Substitutions in a minibinder against a CpsB/CapC family phosphatase

A histidine partway along the target's N-terminal β-strand lay against the first strand of a 68-residue minibinder. The target was a CpsB/CapC family capsule biosynthesis tyrosine phosphatase from Eubacteriales, possibly one domain of the full protein. All structures and binding effects here were computed, and none was measured.

Target sequence: MILRLHMGSEIACSERTLGVIIDQLESGYLLPLGTSNYILLEFDPNVEGIEILRCVKQIMELPEFGGKMYKPVIAHIERYHCFQKNPALLKTLKAWNVPMQINAYSLVEEKNESTKELARMLLKNKLVTFVGSDAHRTTHRPPNIKSGVDYIYQNCDGQYADDICFRNAERYLLGADK

Starting binder: MVRGRKVAIIAVSEDAPDEVVREFLRELLERVEDNPDFKIEFLTPSMERLYDILEEVDEELREERRRR

That histidine, target H6, shared backbone hydrogen bonding with binder I9 within an extended strand pairing. The binder's second strand ran beside target G132 and S133, and its second helix reached target I145. Each round introduced binder substitutions into the baseline, the best design up to that point.

Round 1. Y51W enlarged an aromatic residue in the second helix that rested against target I145. The substitution was predicted to be neutral and was not kept. Tryptophan also reached target S133 and A135, so there seemed to be room for a larger ring but little reward.

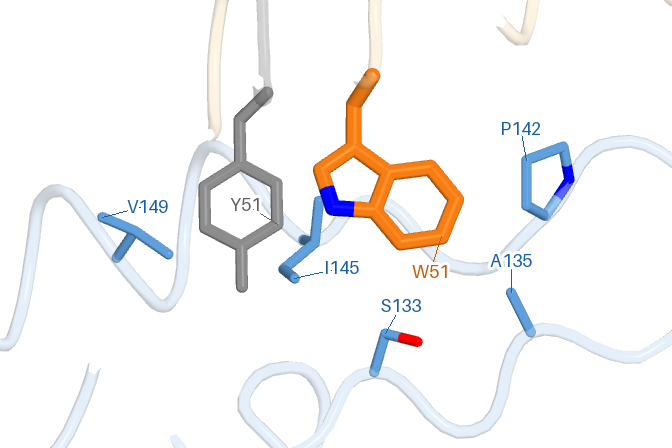
Y51W near target S133, A135 and I145, with the old side chain gray, the new one orange and target residues blue. Here and below, any dashes link polar atoms that lie close in one sampled model; the text follows the consensus of the predictions, so the two can differ.

Round 2. L43V shortened a second-strand residue that only grazed target C165 and F166. The design ranked far higher and became the baseline. Valine settled against target F166, A169, E170 and L174, and binder E41 no longer faced the like charge of target D134. A compact, β-branched side chain probably suited both the strand and this largely hydrophobic patch.

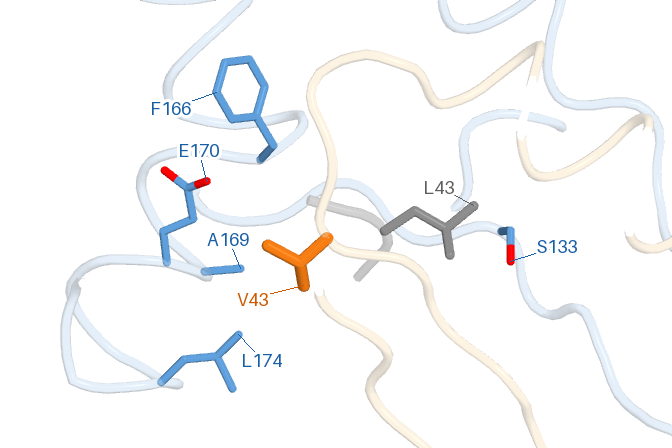
L43V with target F166, A169, E170 and L174.

Round 3. V2W, F38Q and Y51P came together. Binder V2 had touched target T17, V20 and I21, F38 had touched target M7, and Y51 target I145. The variant ranked far lower. Its placement on the target was too uncertain to read contacts. Crowding, lost hydrophobic surface or a proline-disrupted helix could each have contributed.

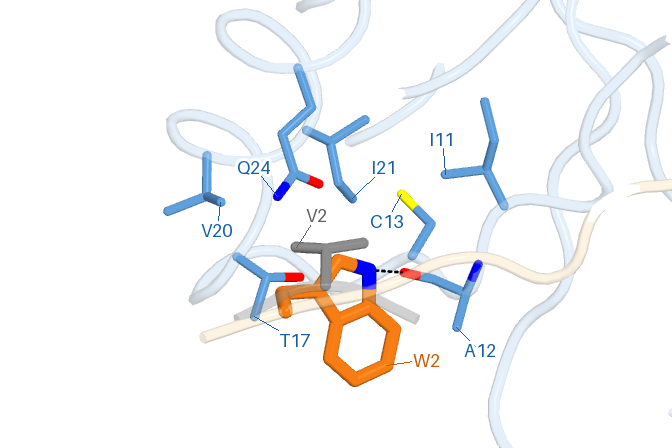
V2W with target T17, V20 and I21.

Round 4. V2L, A8Y and P45M altered the binder's contact with target T17, V20 and I21, a strand position skimming target L5, H6 and M7, and a loop proline against target F166. The design was predicted to bind much worse. Leucine kept valine's partners and tyrosine met target L5 and M7, but methionine hardly reached F166. Binder R3 lost its backbone bond to target A12, suggesting a frayed pairing that could not be assigned to any one substitution.

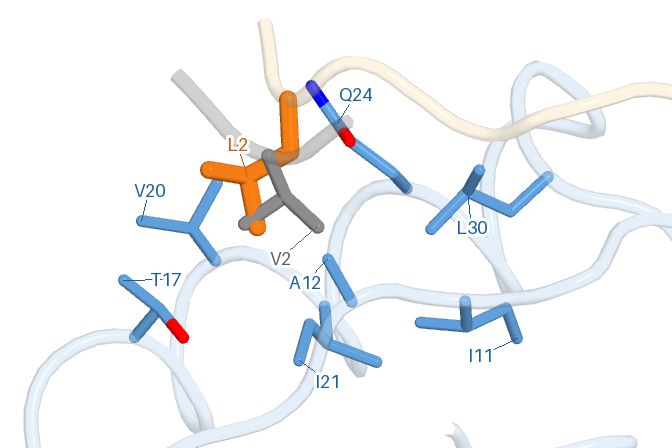
V2L with target T17, V20 and I21.

Round 5. I10F put a ring on the first strand, where isoleucine had brushed target L3, R4 and L5. It was predicted to be deleterious. Phenylalanine retained only a marginal contact with target R4, and may have fitted the strand less well than the β-branched original.

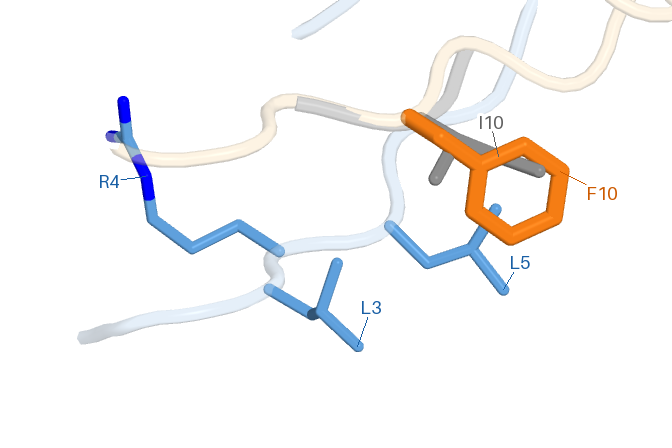
I10F with target L3, R4 and L5.

Round 6. F24V shrank a first-helix residue lying against target L3. The design ranked worse. Valine still touched L3, so the contacts offered little explanation, though the ring may have filled the space better or supported the binder's fold.

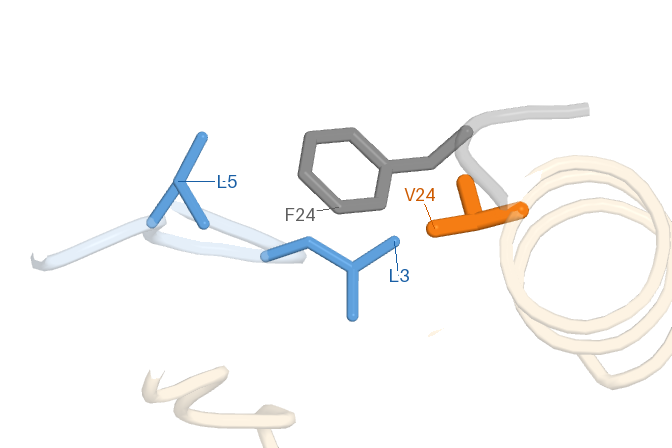
F24V with target L3 and L5.

Round 7. V2A trimmed the N-terminal loop residue that sat against target T17, V20 and I21. This was predicted to be harmless, and the baseline was unchanged. Alanine touched only I21, implying that full coverage of this target helix was dispensable.

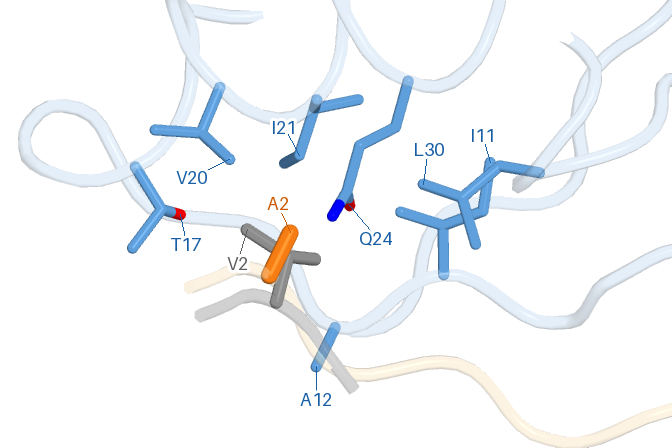
V2A with target T17, V20 and I21.

Round 8. M47H replaced a second-helix methionine in faint contact with target C165. The variant ranked lower. Histidine found no lasting partner, and binder V43 lost target E170 and L174. The cost may have come indirectly, through that neighboring patch.

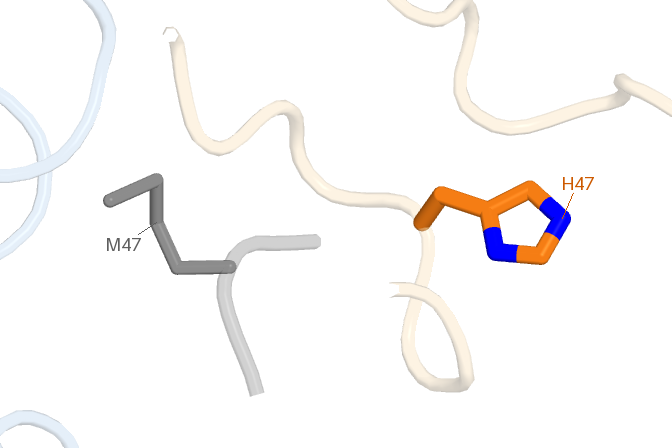
M47H, with the old binder overlaid on the new pose and no target residue near enough to draw.

Round 9. A8M, I9V and R62L were combined. Binder A8 had skimmed target L5, H6 and M7, I9 had touched target H6, L33 and L174, and R62 in the second helix had sat near the like charge of target R137. The design was predicted to bind worse. Methionine met target L5 and M7, and leucine made no persistent contact. Valine kept the backbone bond but packed only against L174, a plausible cost that this combination could not isolate.

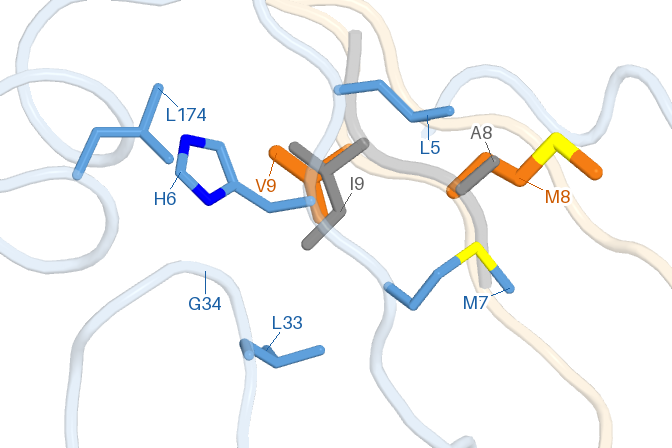
I9V and A8M with target L5, H6, M7, L33 and L174.

Round 10. V7R introduced a charge where valine had lain along target G8, S9 and E10, its backbone bonded to G8. The substitution was predicted to be very harmful. Arginine kept that bond, formed a salt bridge with target E10 and reached target L40, while binder R3 lost its salt bridge to target E42. The new charge pair apparently could not replace valine's close fit.

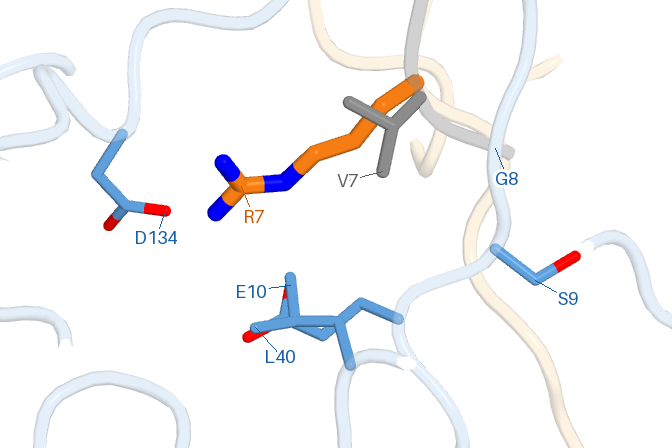
V7R with target G8, E10 and L40.

Round 11. V7A cut back the same valine beside target G8, S9 and E10. The design ranked far worse. Alanine preserved only the backbone bond, and binder R3 again lost target E42. With both longer and shorter replacements faring poorly, valine's branched shape and preference for strands seemed important.

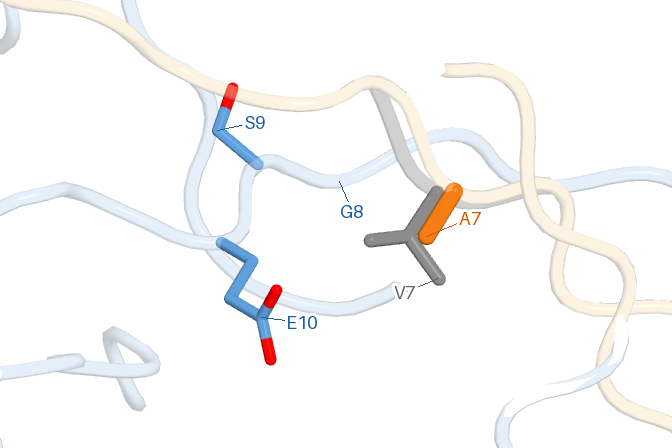
V7A with target G8, S9 and E10.

Round 12. E41N shortened and neutralized a second-strand residue that touched target G132 and S133, hydrogen bonding to the S133 side chain and the backbone of S133 and D134. The variant was predicted to bind worse. Asparagine kept only the G132 contact and the S133 backbone bond. Glutamate's reach and carboxylate likely served this loop's hydrogen bond donors better.

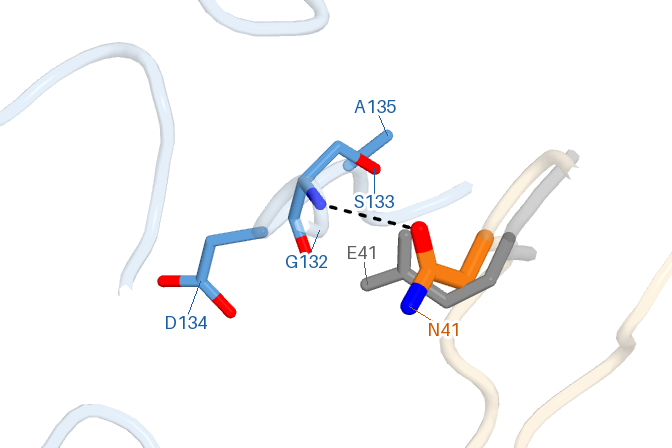
E41N with target G132, S133 and D134.

Round 13. I9W enlarged the strand residue lying against target H6, L33 and L174. It ranked much lower. Tryptophan kept the backbone bond but packed against target A169, L173 and L174, leaving H6 and L33. Binder V7 also lost its packing along the target strand, suggesting that the bulk disturbed the pairing.

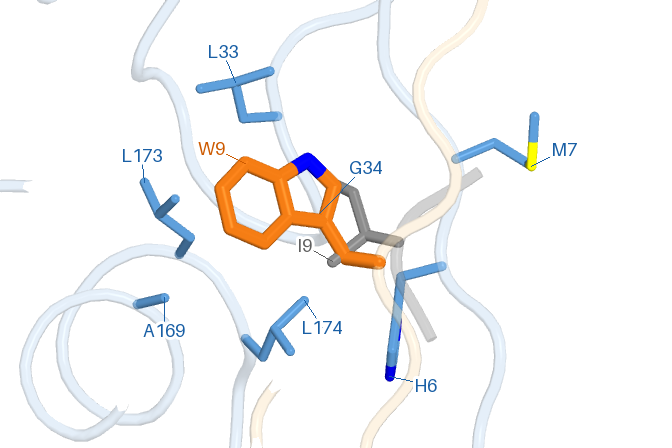
I9W with target H6, L33, A169, L173 and L174.

Round 14. A16V enlarged a residue touching target I2 from the loop after the first strand. The design was predicted to bind better and became the baseline. Valine met target M1 and L3 instead, and binder D15 also reached that methionine. The added hydrophobic surface probably helped secure the target's N-terminus.

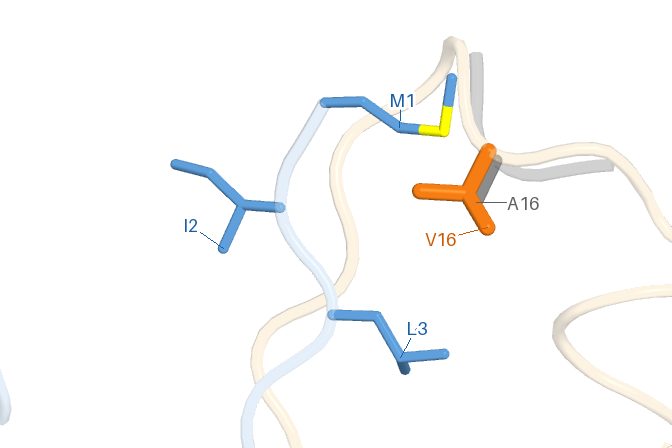
A16V with target M1, I2 and L3.

Round 15. P17I, E33R and E41A changed two loop residues, which had grazed target M1 and R137 respectively, and the glutamate hydrogen bonded to target S133. The variant ranked far lower. Isoleucine and alanine made no lasting contacts, arginine only brushed target H136 and T138, and binder V16 lost target M1. Removing the glutamate was a likely contributor given round 12, although the loop substitutions could have mattered too.

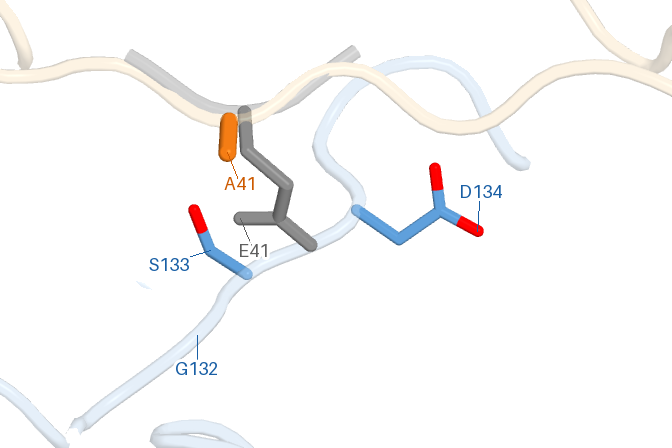
E41A with target G132, S133 and D134.

Round 16. I40F altered a second-strand residue whose backbone bonded to target S133 and A135. It was predicted to be harmful. Phenylalanine kept those bonds and added contact with target R137, so the contacts did not explain the result.

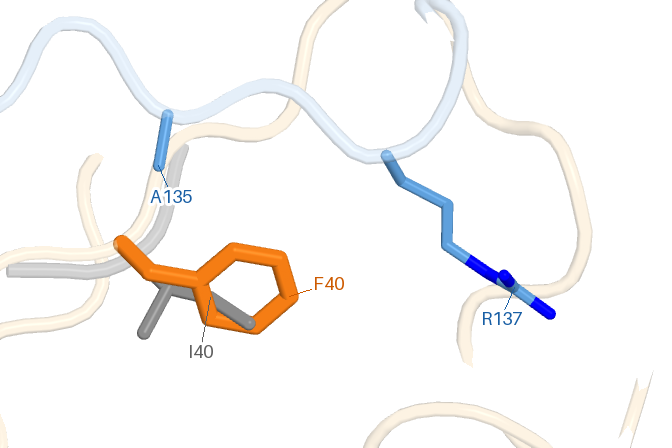
I40F with target A135 and R137.

Round 17. A11E, M47P and D52E were introduced together. Binder A11 had made backbone contact with target R4, M47 now lay against target I145, and D52 in the second helix had no regular partner. The design ranked higher, and all three were carried forward. E11 kept the backbone bond, formed a salt bridge with target R4, hydrogen bonded to target H6 and touched target I2 and L174. P47 only skimmed I145, and E52 remained unengaged. The glutamate's fit to R4 and H6 was the likeliest explanation, but it was never tested alone.

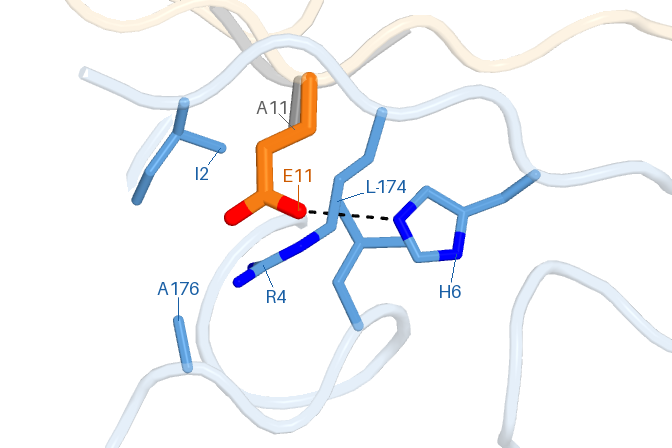
A11E with target I2, R4, H6 and L174.

The best design carried L43V, A16V, A11E, M47P and D52E. It was predicted to bind far better than the starting binder, with a confidently modelled interface.

Final binder: MVRGRKVAIIEVSEDVPDEVVREFLRELLERVEDNPDFKIEFVTPSPERLYEILEEVDEELREERRRR

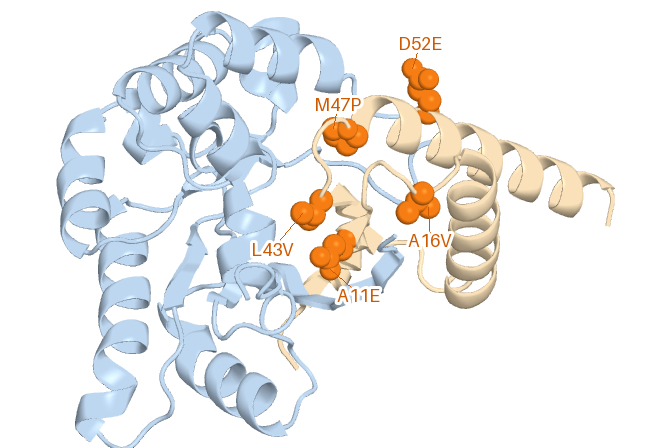
The final complex, with the target pale blue, the binder pale orange and side chains that differ from the start as orange spheres.

Against this target, the predictions favored backbone pairing along its N-terminal strand, supported by β-branched binder residues: V7 opposite target G8, I9 against target H6, L33 and L174, and I10 beside it. Valine suited binder position 43, near target A169 and L174, and position 16, near target M1 and L3, where binder F24 was also worth keeping. Among polar contacts, they favored binder E41 at the target S133 loop and, less certainly, binder E11 beside target R4 and H6.

Binder positions 2 and 51 tolerated alanine and tryptophan, respectively, without gain. The predictions argued against large aromatics at binder positions 9, 10 and 40, arginine or alanine at 7, histidine at 47, and shortening F24 or E41.